# Substitutions in a minibinder against a DUF4259 protein

The target is a DUF4259 domain-containing protein from Streptosporangiaceae.

Target sequence: MGAWGAGPLDNDAAGDLLLELEQARVEDLPDLLRSKFGCVIGVQGELDSWETEQALAAAALVAYCLAAQRGHPLELDEDLEPIRLEVTEELRHQAEQTIRRALMPENNEWYDLWTQSNKIDEAEAELKPYLRILSSA

Starting binder sequence: SKYPLSPELNKYVDEKAKAFVEKYKKLGRVPTLDEQYDFRRKVIEELQKTIKSKRILRRSYYALREFINKYKKLLFQ

In silico complex, binder last:
Amino acid sequence: MGAWGAGPLDNDAAGDLLLELEQARVEDLPDLLRSKFGCVIGVQGELDSWETEQALAAAALVAYCLAAQRGHPLELDEDLEPIRLEVTEELRHQAEQTIRRALMPENNEWYDLWTQSNKIDEAEAELKPYLRILSSA
Amino acid sequence: SKYPLSPELNKYVDEKAKAFVEKYKKLGRVPTLDEQYDFRRKVIEELQKTIKSKRILRRSYYALREFINKYKKLLFQ
């Protein structure tokens, strides 16, 4: 796996997403993020590991932006250049559902690969802070 | 580079990537994806001895991939 840590931003798929976001127009950012969530939410069949990693990175970014929007910016680990993103209820919900679906092991290459590396518990723990932000009203 | 690093760190990462690809050029084959992942992970492990910033470590990890791809194109055409 092209990852140096278990967090949703610690891998090559996340790095590619960050490059896409830098090249996108600000007005296109919500649709770009929603397109990543669409690779996980409502997918019939097996989730692809690369697309799921990108979607999880997108969900972490939404959580980061939402926390900042609420006046409680995350300070732990991210130099996520300030993304000018208004987090709507729809975007928050999609990000939350993406994480929840990725943590369900059924038909899920992402989950299988982390399980095979004996690091699924670590990957889940890294997602919990983001899920907590996204699920709180 | 798309992943901004200090000039000193950028040079370090670039030189590591170059040396890695040159090693495989001498062997007469392109390194496998697993060999590239293992190398990049080991470089980050070494940097972690002196660099505490997760942000800088992440940028170094991505820059290594970028530079490895650059030298693969240059040396293997």

All complexes here are modeled, and all binding outcomes are predictions drawn from them, not measurements.

## 1. Arg58His

The predicted verdict on Arg58His is reduced binding relative to the starting design. On binder helix 3, Arg58 lies against target Trp4, hydrogen-bonds to the Leu9 backbone and forms a salt bridge with Asp10. With histidine, the binder cannot be placed reliably. This shorter, mostly neutral side chain probably lacks the reach and charge required. The starting design remains the parent, meaning the best design so far, on which each step builds.

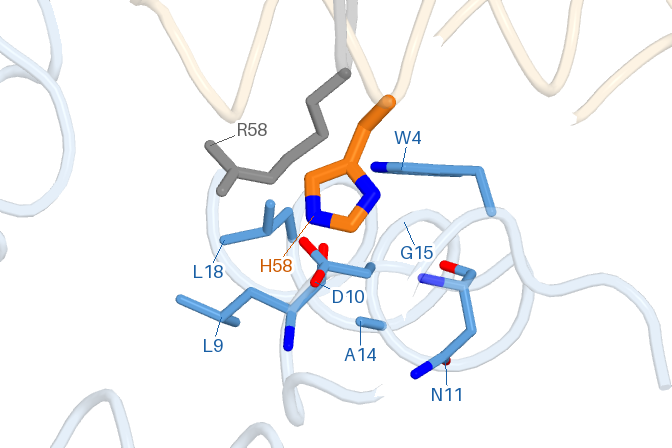
Arg58His, with the old side chain in gray, the new one in orange, and target residues including Trp4, Leu9 and Asp10 in blue. Each close-up shows one of several predicted models, with close polar atoms joined by dashes; only those that persist from model to model count as bonds in the text.

## 2. Tyr61Trp

As a variant of the parent, Tyr61Trp is predicted to be a far stronger binder. Both rings extend from helix 3 onto target Gly2, Ala3, Trp4 and Asp12, but tyrosine hydrogen-bonds to the Ala3 backbone, whereas tryptophan bonds to Asp12. The larger indole may cover this patch better while offering its NH to the acid.

Elsewhere, binder Arg41 gains a hydrogen bond to the target's Met1 backbone, binder Arg55 pairs with Glu78, and binder Arg58 meets Asp79. Trp61 is carried forward.

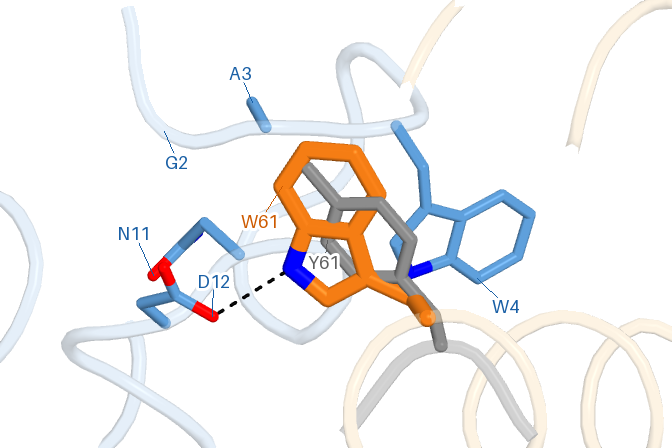
Tyr61Trp beside target Gly2, Ala3, Trp4 and Asp12.

## 3. Trp61Tyr and Lys72Tyr

Trp61Tyr and Lys72Tyr together are expected to give a much poorer binder than the parent. Tyr61 trades the hydrogen bond with target Asp12 for the earlier one with Ala3, and binder Arg58 no longer rests on target Asp79. Position 72, farther along helix 3, makes no lasting target contact with either residue. The reversal at 61 is therefore the likelier cause, mirroring step 2. Neither substitution is kept.

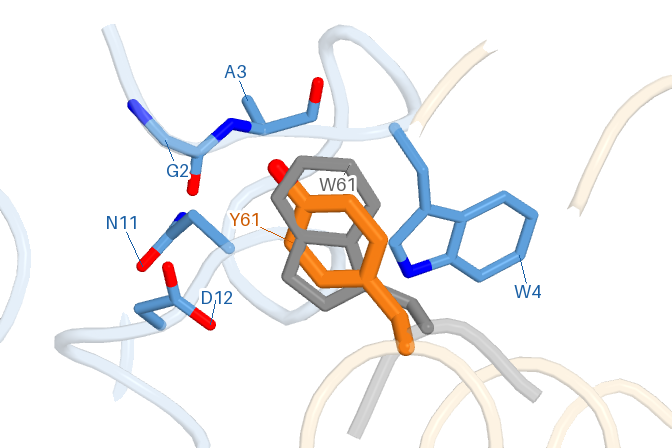
Trp61Tyr beside target Gly2, Ala3, Trp4 and Asp12.

## 4. Arg65Val

The computed verdict on Arg65Val is sharply reduced binding. From helix 3, Arg65 forms salt bridges with Asp12 and Asp16, a helical turn apart on the target. The variant yields no dependable complex. Short, uncharged valine presumably cannot replace a side chain that spans both acids, and the parent keeps Arg65.

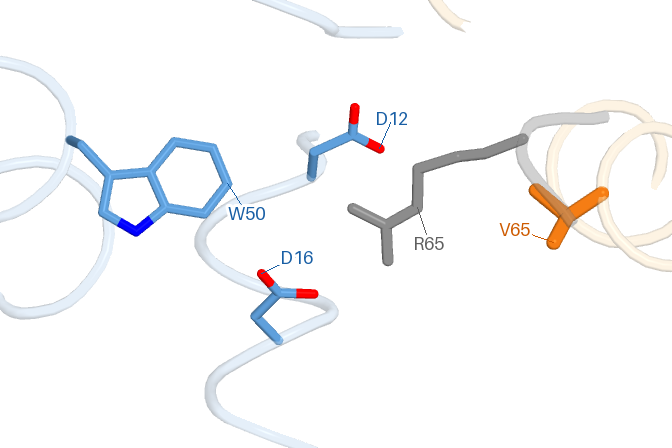
Arg65Val with target Asp12, Asp16 and Trp50.

## 5. Arg59His and Trp61Arg

The variant carrying Arg59His and Trp61Arg is modeled as a far weaker binder. In the parent's helix 3, Arg59 pairs with target Asp79 and Trp61 covers the target's N-terminal loop. The variant's placement is too uncertain to read new contacts. Losing the broad aromatic face is a plausible cause, but the two effects cannot be separated. The parent stands.

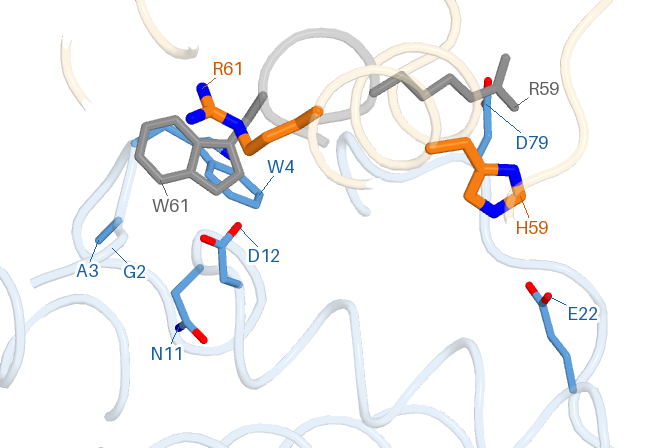
Arg59His and Trp61Arg with target Trp4, Asp12, Glu22 and Asp79.

## 6. Tyr37Arg and Arg55Lys

With Tyr37Arg and Arg55Lys, the design is predicted to bind much more poorly than the parent. Tyr37, on helix 2, rests against target Met1 and Gly2. Arg55, on helix 3, lies along target Glu78 and Asp79 and forms a salt bridge with the former. No trustworthy arrangement emerges for the variant. Lysine preserves the charge at 55, which makes the lost ring at 37 a reasonable suspect. Both substitutions are dropped.

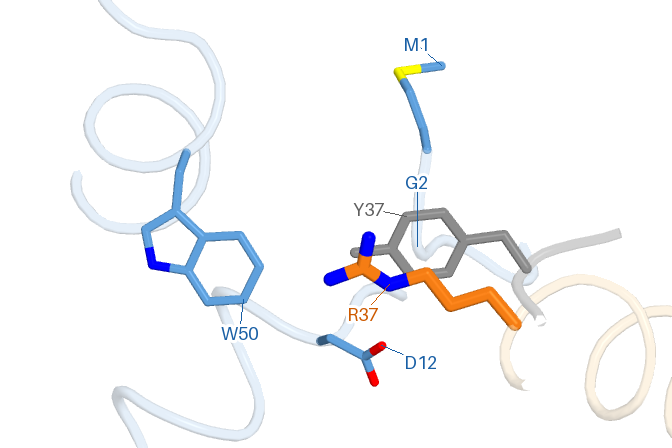
Tyr37Arg with target Met1, Gly2, Asp12 and Trp50.

## 7. Tyr37Arg and Lys54Ile

For Tyr37Arg with Lys54Ile, the predicted verdict is greatly reduced binding, again without a well-defined complex. The parent's Lys54, on helix 3, touches target Trp4 and forms salt bridges with Asp10 and Glu126, which isoleucine cannot make. Tyr37Arg is common to this step and the previous one, but its companions could each be harmful too. The parent is unchanged.

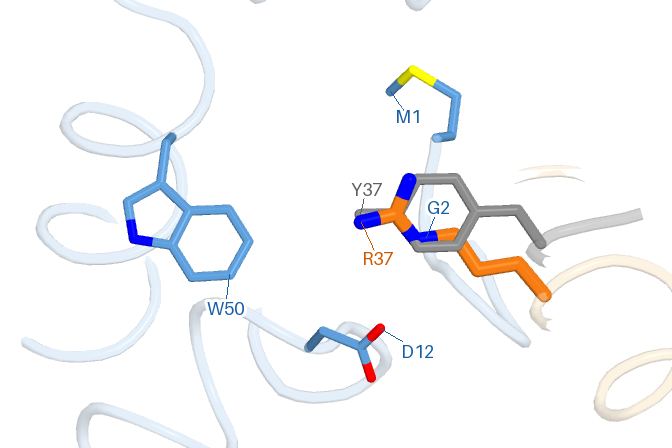
Tyr37Arg near target Met1 and Gly2.

## 8. Arg41Val and Tyr62Val

As a variant of the parent, Arg41Val with Tyr62Val is computed to be a weaker binder. Arg41, on helix 2, hydrogen-bonds to the target backbone at Met1 and Ala3, whereas valine only grazes Ala3. Tyr62, on helix 3, bonds to the target backbone at Asn11 and Gly15, whereas valine holds no steady contact. Valine seems too short at both sites, and neither substitution is retained.

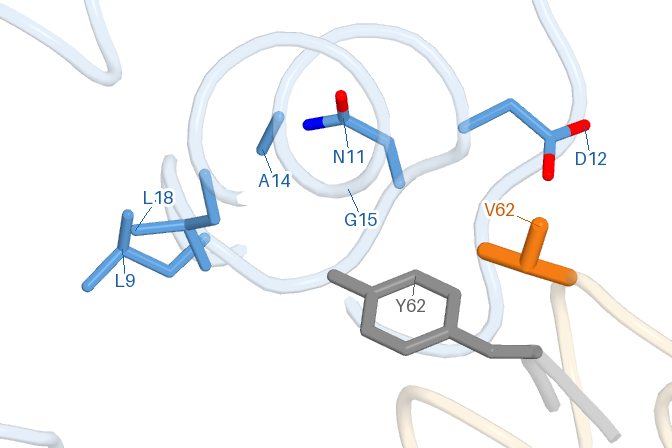
Tyr62Val with target Asn11, Asp12, Gly15 and Leu18.

## 9. Arg59Asp

Arg59Asp is expected to make a far poorer binder than the parent. The salt bridge to target Asp79 gives way to two negative charges side by side. Binder Lys54 also loses its bridge to Asp10, and binder Arg55 and Arg58 lose their packing against Glu78 and Asp79, respectively. Repulsion probably unsettles this whole stretch of helix 3. The parent stays.

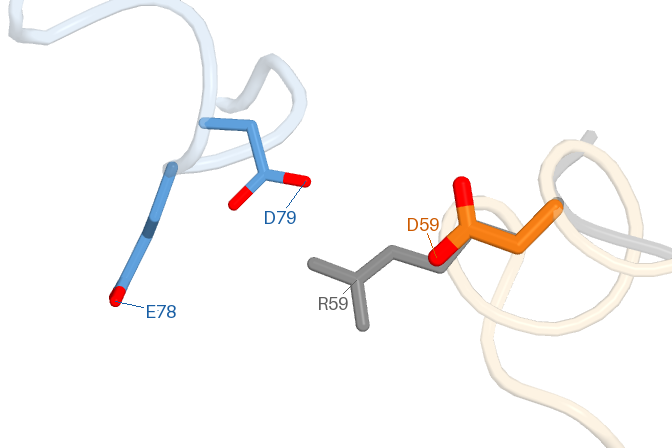
Arg59Asp with target Glu78 and Asp79.

## 10. Lys54Glu and Tyr62Phe

The modeled verdict on Lys54Glu with Tyr62Phe is much reduced binding. No credible complex is available, so any explanation rests on the parent's contacts. Glutamate puts a negative charge where lysine pairs with target Asp10 and Glu126. Phenylalanine lacks the hydroxyl that lets Tyr62 bond to the target backbone. The charge reversal looks more damaging, though it is not tested alone. Neither is adopted.

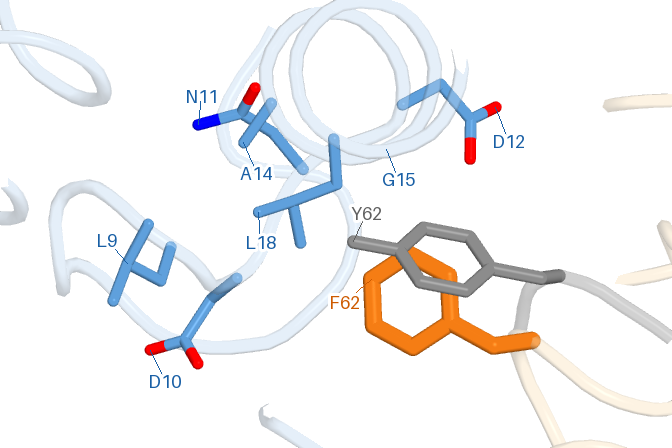
Tyr62Phe with target Asp10, Asn11 and Gly15.

## 11. Tyr37Thr and Arg41Leu

Tyr37Thr and Arg41Leu give what is predicted to be a poorer binder. Where Tyr37 covers target Met1 and Gly2, threonine merely brushes Gly2. Leu41 finds a nonpolar contact with target Trp4 but cannot supply arginine's hydrogen bonds to Met1 and Ala3. The new packing apparently does not repay those losses, so the parent is retained.

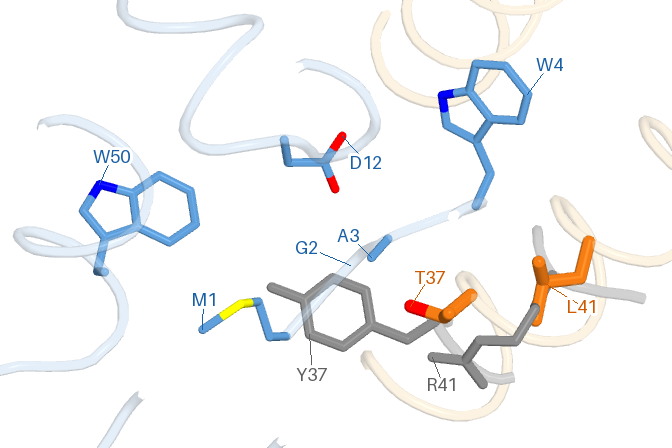
Tyr37Thr and Arg41Leu with target Met1, Gly2, Ala3 and Trp4.

## 12. Trp61Phe and Tyr62Met

The variant with Trp61Phe and Tyr62Met is predicted to be a stronger binder than the parent. Phe61 keeps the packing on target Gly2, Ala3, Trp4 and Asp12 and adds Asn11, but loses the hydrogen bond to Asp12. Met62 gives up tyrosine's backbone bonds and lies against target Asp12 and Gly15.

Binder Arg58 gains a hydrogen bond to the target's Leu9 backbone and a contact with Leu18, while binder Arg41 loses its bond to Met1 and binder Arg59 its bridge to Asp79. Flexible methionine may fit well over Gly15, where the target helix has no side chain, but the credit belongs to the pair. Both enter the parent.

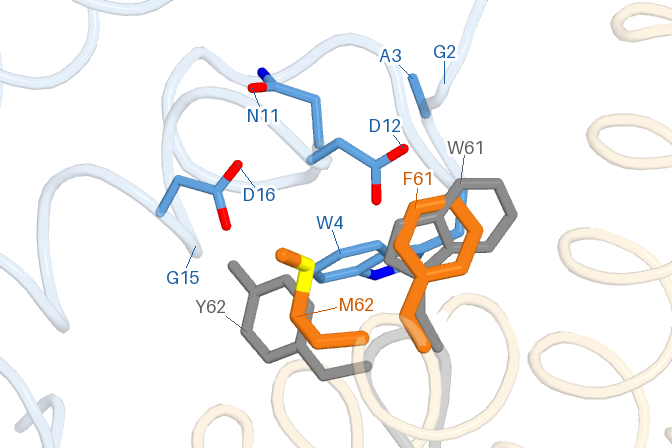
Trp61Phe and Tyr62Met with target Trp4, Asn11, Asp12 and Gly15.

## 13. Arg55Asn and Arg65Tyr

The predicted verdict on Arg55Asn with Arg65Tyr is severely reduced binding. The parent's Arg55 leans on target Asp79, and its Arg65 bridges Asp12 and Asp16. The variant has no convincing position on the target. Removing two positive charges from an acidic interface is the likely problem, in keeping with step 4. Both are discarded.

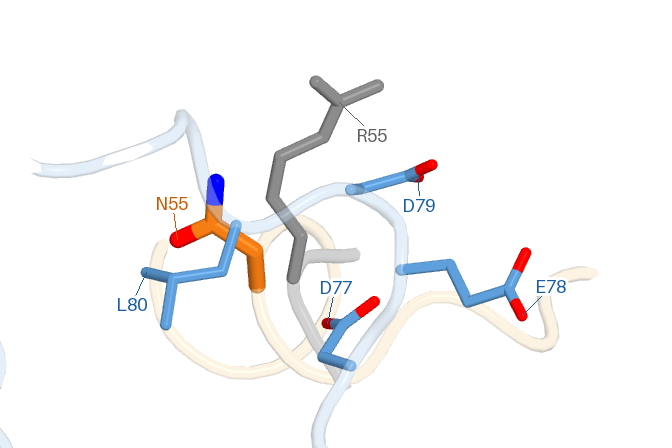
Arg55Asn with target Asp77, Glu78, Asp79 and Leu80.

## 14. Arg58Ser

As a variant of the parent, Arg58Ser is modeled as a much weaker binder. Arg58 here contacts target Trp4, Gly15 and Leu18, bonds to the Leu9 backbone, and pairs with Asp77 and Asp79. Serine keeps only the Trp4 contact. Binder Arg55 and Arg59 find new salt bridges with target Glu22, but these apparently cannot replace one long, charged side chain that ties several target segments together. Arg58 stays.

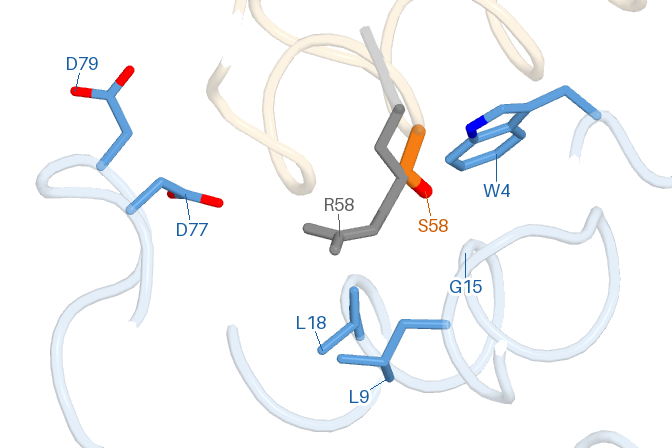
Arg58Ser with target Trp4, Leu9, Leu18, Asp77 and Asp79.

## 15. Phe61His

Phe61His is expected to give a poorer binder than the parent. Histidine still sits on target Gly2, Ala3 and Trp4, and it exchanges packing on Asn11 and Asp12 for a hydrogen bond to Asp12. Tryptophan makes that bond too, so the bond alone seems insufficient, and a broad, largely nonpolar ring probably matters more. Histidine is not kept.

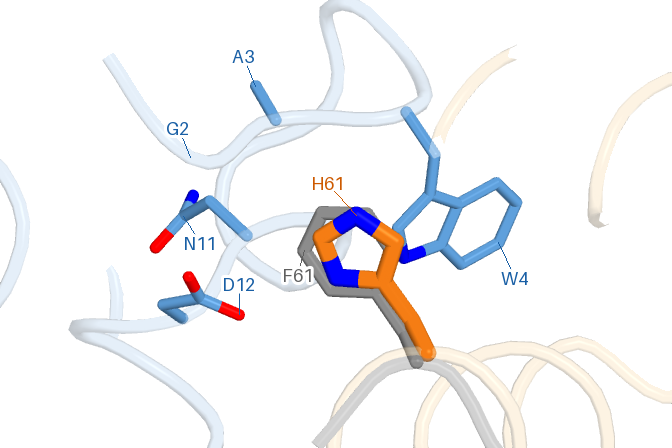
Phe61His with target Trp4, Asn11 and Asp12.

## 16. Arg59Ala and Phe61Trp

The computed verdict on Arg59Ala with Phe61Trp is greatly improved binding. Trp61 gives up phenylalanine's contact with target Asn11 but keeps the other packing and hydrogen-bonds to Asp12. Binder Arg41 regains its bonds to the target's Met1 and Ala3 backbone. At 59, neither the parent's arginine nor the new alanine holds a steady target contact. Step 2 suggests that tryptophan contributes, although alanine's share is unknown. Both are carried forward.

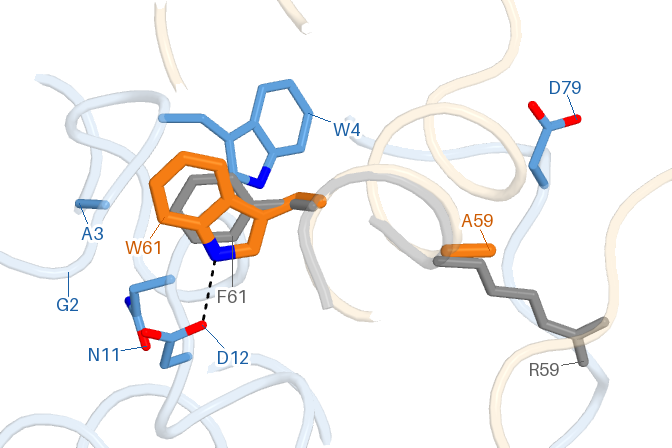
Arg59Ala and Phe61Trp with target Gly2, Ala3, Trp4, Asp12 and Asp79.

## The resulting design

The best design of the series differs from the start by Arg59Ala, Tyr61Trp and Tyr62Met. It is predicted to bind far better than the start, with a confidently modeled interface.

Final sequence: SKYPLSPELNKYVDEKAKAFVEKYKKLGRVPTLDEQYDFRRKVIEELQKTIKSKRILRASWMALREFINKYKKLLFQ

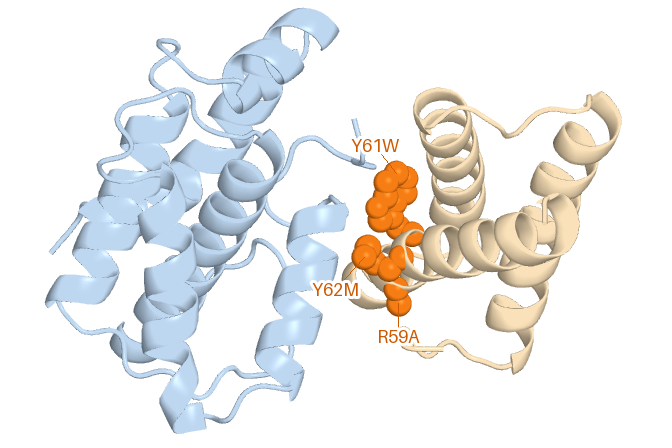
The whole final complex, with the target pale blue, the binder pale orange and the side chains that differ from the start as orange spheres.

## What this target wants from a binder

The predictions favor a large aromatic ring surrounded by positive charges on binder helix 3. Tryptophan at 61 covers the target's N-terminal loop and bonds to Asp12. Arginine at 58 reaches target Trp4, Leu9, Leu18 and Asp77, and arginine at 65 spans target Asp12 and Asp16. Single substitutions support each of these choices.

Paired substitutions give less certain support to methionine at 62 over target Gly15, to binder Lys54 and Arg55 beside the acidic loop, and to Tyr37 and Arg41 on helix 2 against the target's N-terminus. Binder position 59 can do without a positive charge in the final design.

The predictions argue against acidic residues near target Asp79, against short or neutral replacements for the arginines at 58 and 65, and against tyrosine or histidine at 61, even though both can form a hydrogen bond there.